Side-chain swaps in a nanobody against a DUF4286 protein

The target was a DUF4286 domain-containing protein from Parapedobacter.

Target sequence: MYLYNATLIAESDIGETVRTYLTERLVYEAEGGGTDLFFLEMLDSPHDGVTYCIQLRAENRDAITLFQETHLAAIRTQLETAYAGKILFFDSIMKYLNS

Starting nanobody, numbered sequentially like the target: QVQLVESGGGLVQAGGSLRLSCAASGSFRRILQMGWYRQAPGKQREVVATSSDGGIPAYADSVKGRFTISRDNDKNTVDLQMNNLKPEDTADYYCRAFALISPQYPESYWGQGTQVTVSS

Co-folded model of the target and the binder:
């Protein structure tokens, strides 16, 4: 069991627009995937702007790769091209050590 | 600590081409994004082009189709190929990098700038 976390930092002037886009884009995917996709805002972030996290709980790394290559790629293309210089992205994959 | 060194600025005639280069060095875990910004006299600094790790390049509308950003992750360099230059492209050009110093803390760094002058 794995946890994929994608962190997206948006500059303050686009924070609400990015939140609305991600909420609408990910609500549809959550209905298809049920309880395995989570959209979060980081509270008390040390970064300027607004920090969002998109988390996917997956049984295998292939499911993470599929999410990255389909939904995440589309999200990044839309946001990074629309808001050049105002979007930062980084991610990580973690393995659950508890069963 | 990240240091950025730009090169390639100069004087060029309208319709000409110029290639800017920026090299990043120092202590960082990884560079998330490198980009080029410019500032003309009396104007605010504006984004020209950005290249994010694992992303598609992004451009300001005023340079689309004329400028191309490219990145070499092995050398930590970002280049800006500027074609069909116009007098309006005259500005100081700045390299910017966003780097992870720690796993969740990106910081932004600027170069000292390189002057581009496009004469008619």
């Amino acid at each position: 069991m794995y946890l994929y976390n994608a962190t997206l930092i948006a500059e303050s002037d686009i924070g609400e627009t990015v939140r609305t886009y991600l909420t609408e884009r990910l609500v549809y995917e959550a209905e298809g995937g049920g309880t395995d996709l989570f959209f979060l805002e980081m509270l008390d972030s040390p970064h300027d702007g607004v920090t969002y996290c998109i988390q996917l709980r997956a049984e295998n790394r292939d499911a993470i790769t599929l999410f990255q290559e389909t939904h995440l790629a589309a999200i990044r293309t839309q946001l990074e091209t629309a808001y050049a210089g105002k979007i930062l992205f980084f991610d990580s994959i973690m393995k659950y050590l508890n069963s | 600590q990240v240091q950025l060194v730009e090169s390639g600025g100069g004087l060029v005639q309208a319709g000409g081409s110029l290639r800017l280069s920026c090299a990043a060095s120092g202590s960082f875990r990884r560079i998330l994004q490198m980009g080029w910004y410019r500032q003309a006299p009396g104007k605010q600094r504006e984004v020209v082009a950005t290249s994010s790790d694992g992303g598609i390049p992004a451009y300001a509308d005023s340079v689309k189709g004329r400028f191309t950003i490219s990145r070499d992750n092995d050398k930590n360099t970002v280049d800006l190929q500027m074609n069909n230059l116009k007098p309006e492209d005259t500005a100081d050009y700045y390299c910017r990098a966003f780097a992870l110093i720690s796993p969740q803390y990106p910081e932004s760094y600027w170069g000292q700038g390189t002057q581009v002058t496009v004469s008619s």

All structures were computed, and every verdict on binding comes from a predicted score for the interface rather than a measurement.

The first step, Arg30Ser in CDR1, scored below the starting design. The arginine had only grazed the target's Asp91, and serine made no lasting contact. A long, positive side chain near that acidic residue may have helped even without a firm pairing. The starting design remained the parent.

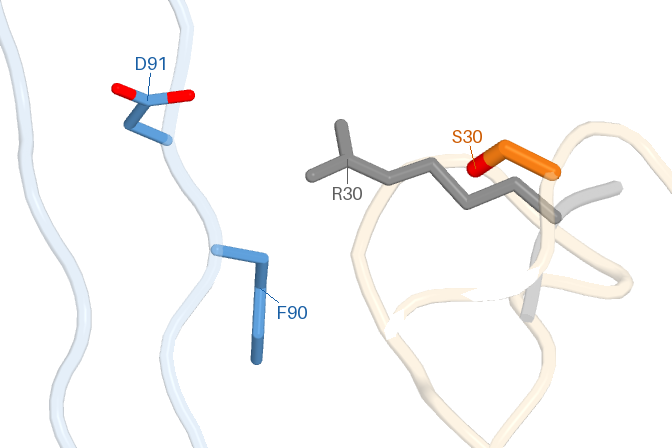
Arg30Ser beside the target's Phe90 and Asp91, with the old side chain gray, the new one orange and target residues blue. In every panel, a dashed line is a polar contact in that particular model; the text goes by what most predictions agree on, which may be fewer bonds.

Tyr105Phe, in CDR3, left predicted binding essentially unchanged. Both rings lay against Pro46 and His47 in a target loop, so the tyrosine hydroxyl appeared dispensable. The parent kept its tyrosine.

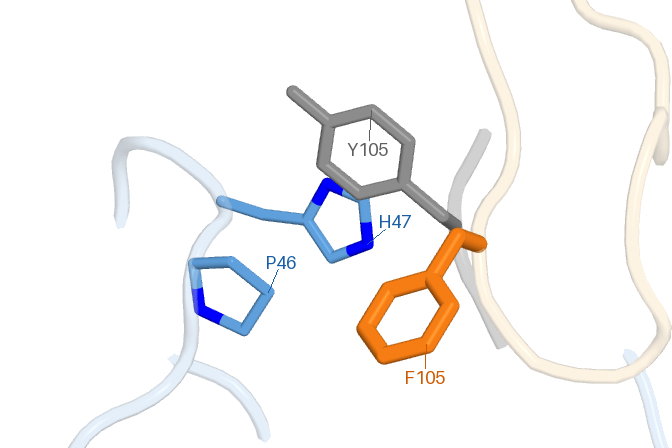
Tyr105Phe with the target's Pro46 and His47.

Next door, Pro106Val was predicted to strengthen binding. Proline had rested against the target's His47, Leu88 and Phe90. Valine kept the Phe90 contact and formed a hydrogen bond to His47 through its own backbone. Proline lacks an amide hydrogen and restricts the chain, so replacing it plausibly allowed this bond while preserving a nonpolar side chain. This variant became the parent.

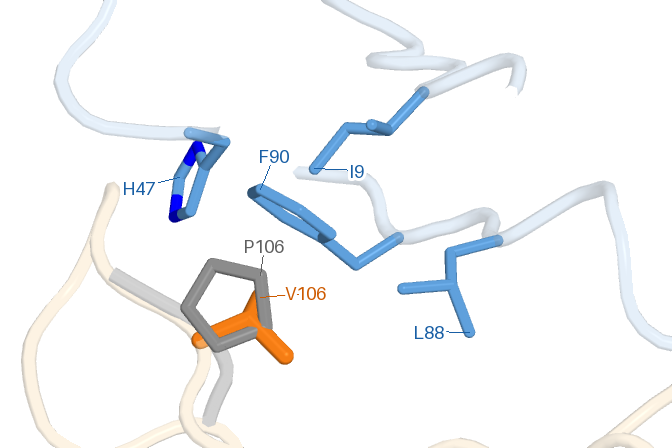
Pro106Val among the target's Ile9, His47, Leu88 and Phe90.

Leu100Gly, also in CDR3, underperformed the new parent in silico. Leucine had covered Phe90 on a target strand, which glycine, having no side chain, could not do. The binder's Val106 picked up target Leu88, but its Gln33 lost that residue and its Tyr105 lost target His47. Reduced packing, perhaps with a floppier loop, was a likely cause, and leucine stayed.

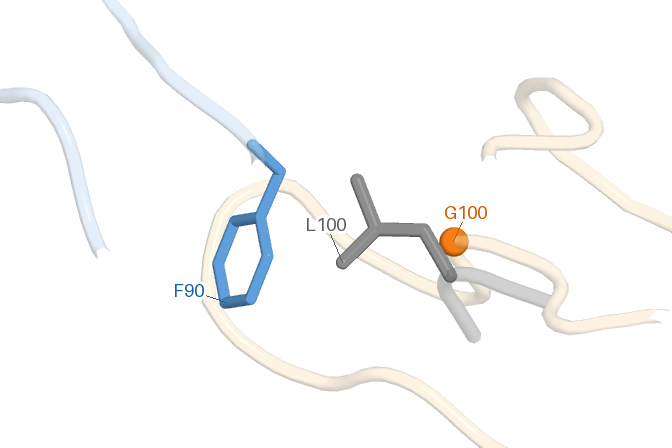
Leu100Gly next to the target's Phe90.

With Gln33Ile in CDR1, predicted binding was sharply reduced. Glutamine had hydrogen-bonded to the backbone of target Ile87 while lying against Leu88, and isoleucine preserved only the packing. The binder's framework Val47 also left target Ala84, and its Asp53 and Gly54 lost their backbone bonds to target Arg76. The glutamine's bond seemed to hold a wider area in position, and the swap was discarded.

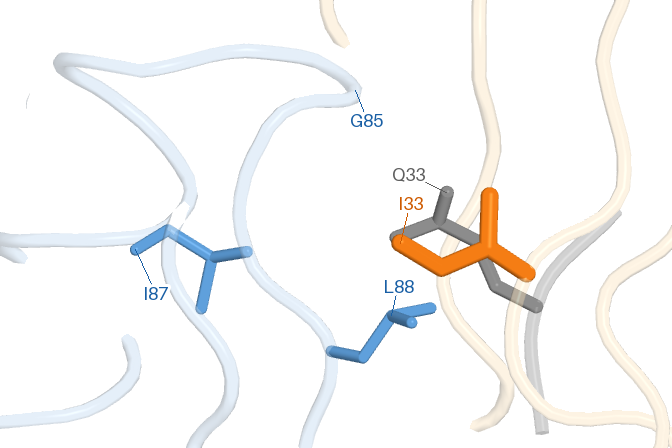
Gln33Ile near the target's Gly85, Ile87 and Leu88.

Ser52Arg, in CDR2, scored far below the parent. Serine had barely reached Arg76 and Glu80 on a target helix, whereas arginine packed against Glu80 and formed a salt bridge with it. Yet the binder lost Gln33's bond to target Ile87, Val47's contact with Ala84 and Gly54's bond to Arg76. The larger side chain probably pushed the surfaces out of register, costing more than the charge pair returned. Serine was retained.

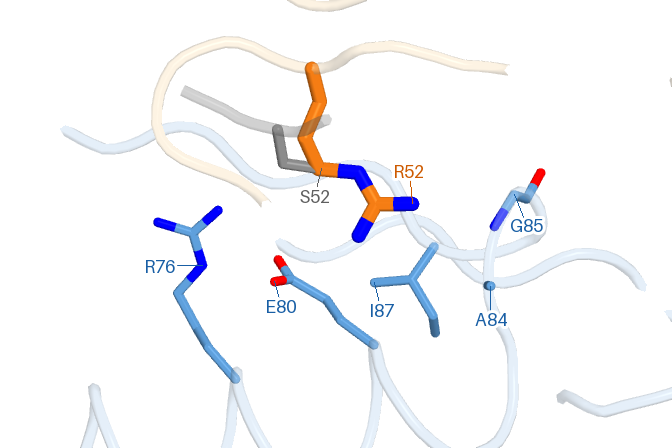
Ser52Arg with the target's Arg76, Glu80, Ala84, Gly85 and Ile87.

The adjacent swap, Asp53Gln, was inferior by the score and was dropped. The aspartate's backbone had bonded to target Arg76, but glutamine held no steady contact. Binder Gly54 lost its bond to Arg76 too, and Ile56 moved from target Thr81 to Arg76. New contacts from binder Ser52 to Glu80 and Ala58 to Thr81 evidently did not compensate. The longer, neutral side chain may have suited this turn poorly.

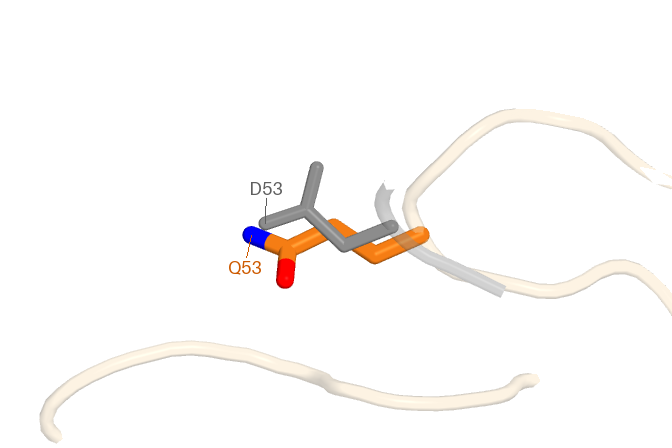
Asp53Gln, with no target residue close enough to be drawn.

Ile56Arg, further along CDR2, was predicted to weaken binding. Isoleucine had sat against target Thr81, while arginine leaned on Thr77, one helical turn away, and binder Tyr105 lost target His47. A compact hydrophobic group may fit this helix better than a flexible cation, particularly with the target's Arg76 nearby. The parent was unchanged.

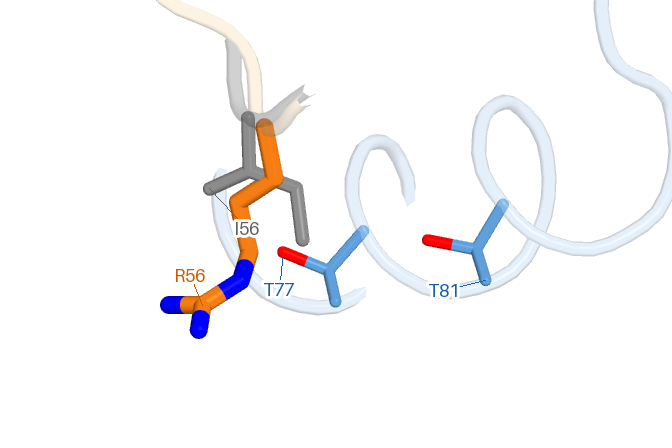
Ile56Arg beside the target's Thr77 and Thr81.

Tyr105Arg scored about level with the parent and was not adopted. The ring's packing against target Pro46 and His47 gave way to a glancing contact with His47. Together with the phenylalanine result, this suggested that the position contributed less than its contacts implied.

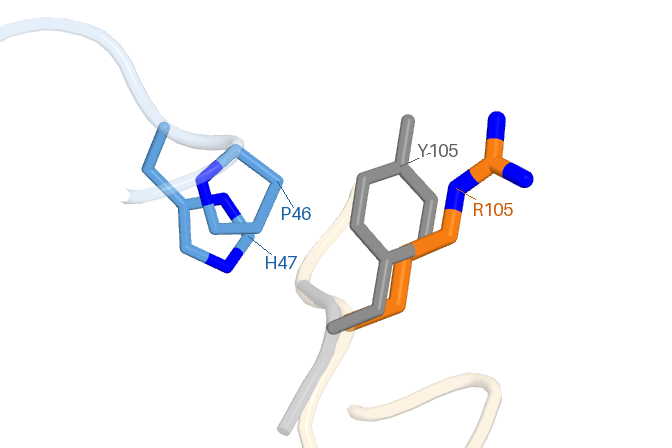
Tyr105Arg with the target's Pro46 and His47.

Leu32Ile, in CDR1, outperformed the parent in silico and was carried forward alongside Val106. Both isomers packed against target Phe90, and the only added contact lay between binder Val47 and target Gly85. Branching closer to the backbone may have seated the nanobody more snugly, although the contacts did not settle the reason.

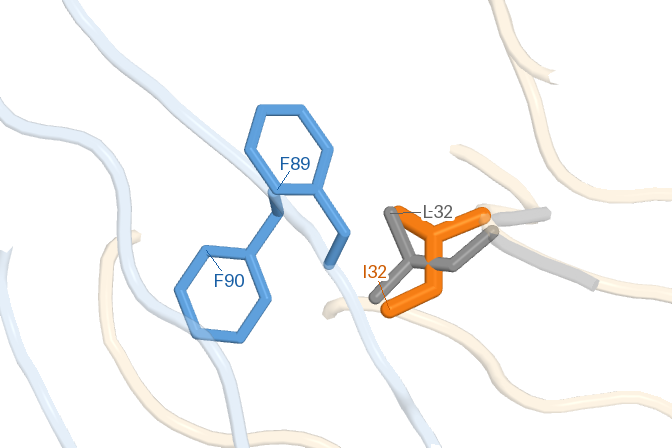
Leu32Ile near the target's Phe89 and Phe90.

Leu100Arg made no appreciable difference to predicted binding. Arginine still lay on target Phe90 and added hydrogen bonds to Ser92 and the backbone of Asp91, while binder Val106 gained target Leu88. Its aliphatic stem apparently supplied the cover that glycine had lacked, but the new bonds may merely have replaced bonds to water. Leucine remained.

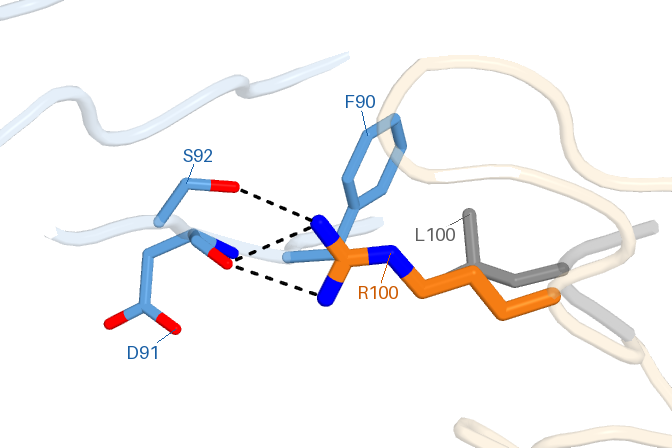
Leu100Arg with the target's Phe90, Asp91 and Ser92.

Predicted binding was improved by Pro57Thr in CDR2. Either residue only brushed target Thr81, and the changes appeared among its neighbors. Binder Ser52 gained a hydrogen bond to target Glu80, Asp53 formed a salt bridge with Arg76, and Ile56 shifted from Thr81 to Arg76, while Gly54 gave up its bond to Arg76. Removing the proline probably let the loop settle differently against the helix. Thr57 joined Ile32 and Val106 in the parent.

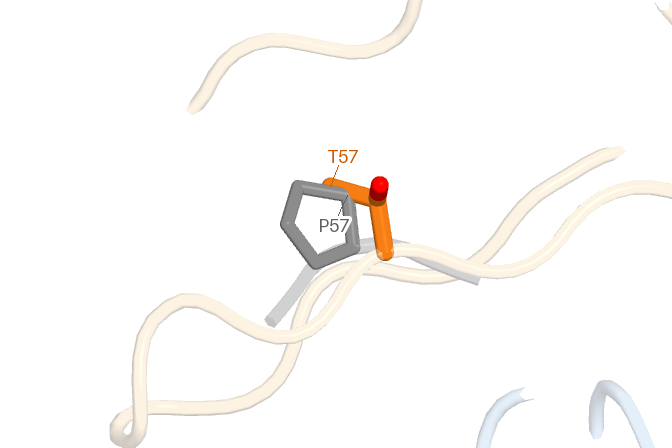
Pro57Thr, with no target residue near enough to be shown.

Gln33Arg scored below this parent and was set aside. Arginine preserved the bond to the target's Ile87 backbone and the packing on Leu88, and added both a backbone bond and packing at Gly85. The contacts alone did not explain the decline, though extra bulk or a partly buried charge could have been responsible.

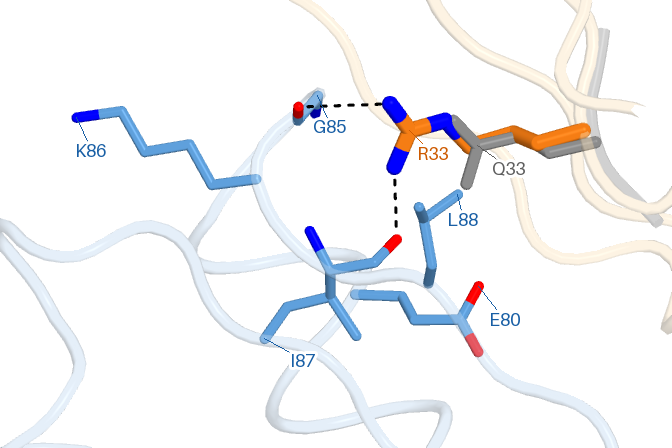
Gln33Arg among the target's Glu80, Gly85, Lys86, Ile87 and Leu88.

Arg30Lys was indistinguishable from the parent by the score, so arginine stayed. Its faint contacts with target Phe90 and Asp91 disappeared, and binder Ile56 gained target Thr77. Neither lysine nor serine made steady contact, yet only serine had lowered the score, which hinted that length or positive charge mattered more than touch.

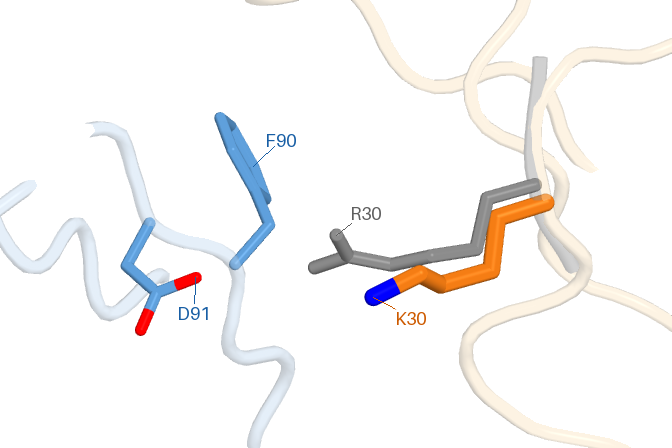
Arg30Lys beside the target's Phe90 and Asp91.

Gln33Phe underperformed by a wide margin in silico and was rejected. The ring packed against target Gly85 and Leu88 but could not hydrogen-bond to Ile87. Binder Ile56 gained target Thr77, while Val47 and Ala58 both lost Ala84. The two replacements that broke the Ile87 bond had thus fared much worse than their parents, whereas arginine, which kept it, cost less.

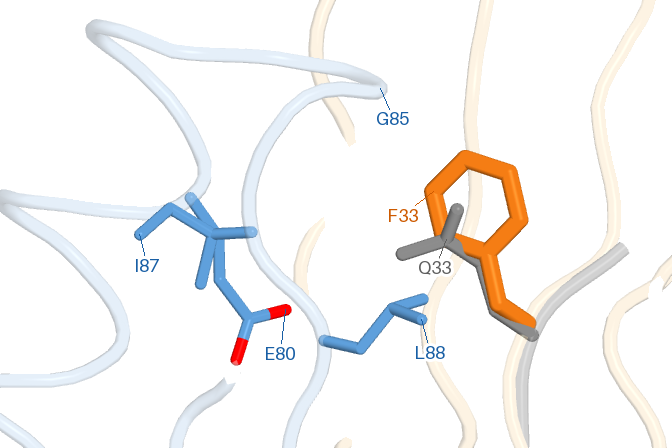
Gln33Phe with the target's Glu80, Gly85, Ile87 and Leu88.

After Asp53Ser, predicted binding was about the same, and aspartate was kept. The salt bridge to target Arg76 was replaced by hydrogen bonds from serine's side chain and backbone. Given the earlier glutamine result, a short polar residue able to engage Arg76 seemed to matter more than negative charge.

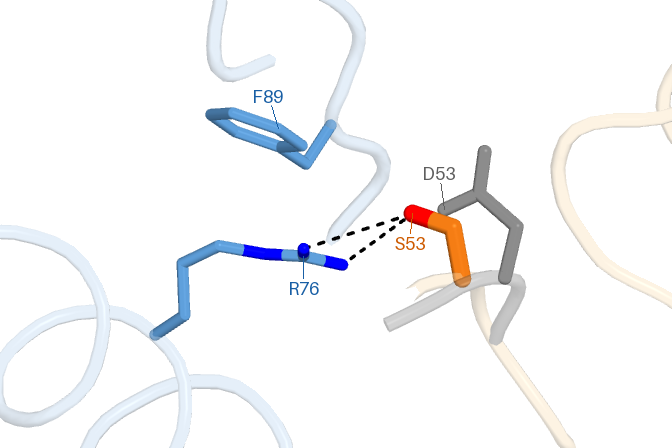
Asp53Ser near the target's Arg76 and Phe89.

The best design combined Leu32Ile, Pro57Thr and Pro106Val. It scored far above the starting nanobody, and its interface was predicted with confidence.

Final sequence: QVQLVESGGGLVQAGGSLRLSCAASGSFRRIIQMGWYRQAPGKQREVVATSSDGGITAYADSVKGRFTISRDNDKNTVDLQMNNLKPEDTADYYCRAFALISPQYVESYWGQGTQVTVSS

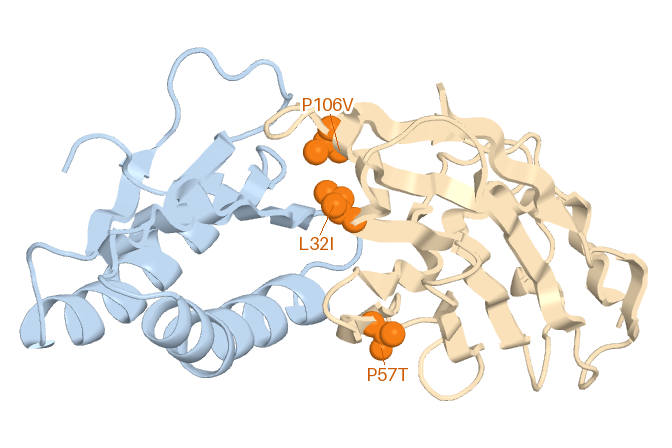
The final complex, with the target pale blue, the binder pale orange and the side chains that differ from the start as orange spheres.

Along the target's strand, the predictions favor nonpolar cover for Leu88 and Phe90, supplied by binder Ile32, Phe98, Leu100 and Val106, together with Gln33 bonding to the Ile87 backbone. At the helix they favor short polar residues at binder positions 52 and 53, facing Glu80 and Arg76, and hydrophobic Ile56 alongside, with Val47 and Ala58 resting on target Ala84. Threonine at binder position 57 and valine at 106 are preferred to proline, the valine's backbone bonding to target His47. Binder position 105 appears tolerant, and position 30 seems to suit a long basic residue.

The predictions disfavor hydrophobic replacements for binder Gln33, glycine at 100, serine at 30, glutamine at 53 and arginine at 33, 52 or 56. An added salt bridge or hydrogen bond was no guarantee of better predicted binding, whereas modest swaps that preserved the Ile87 bond and the cover over Phe90 fared best.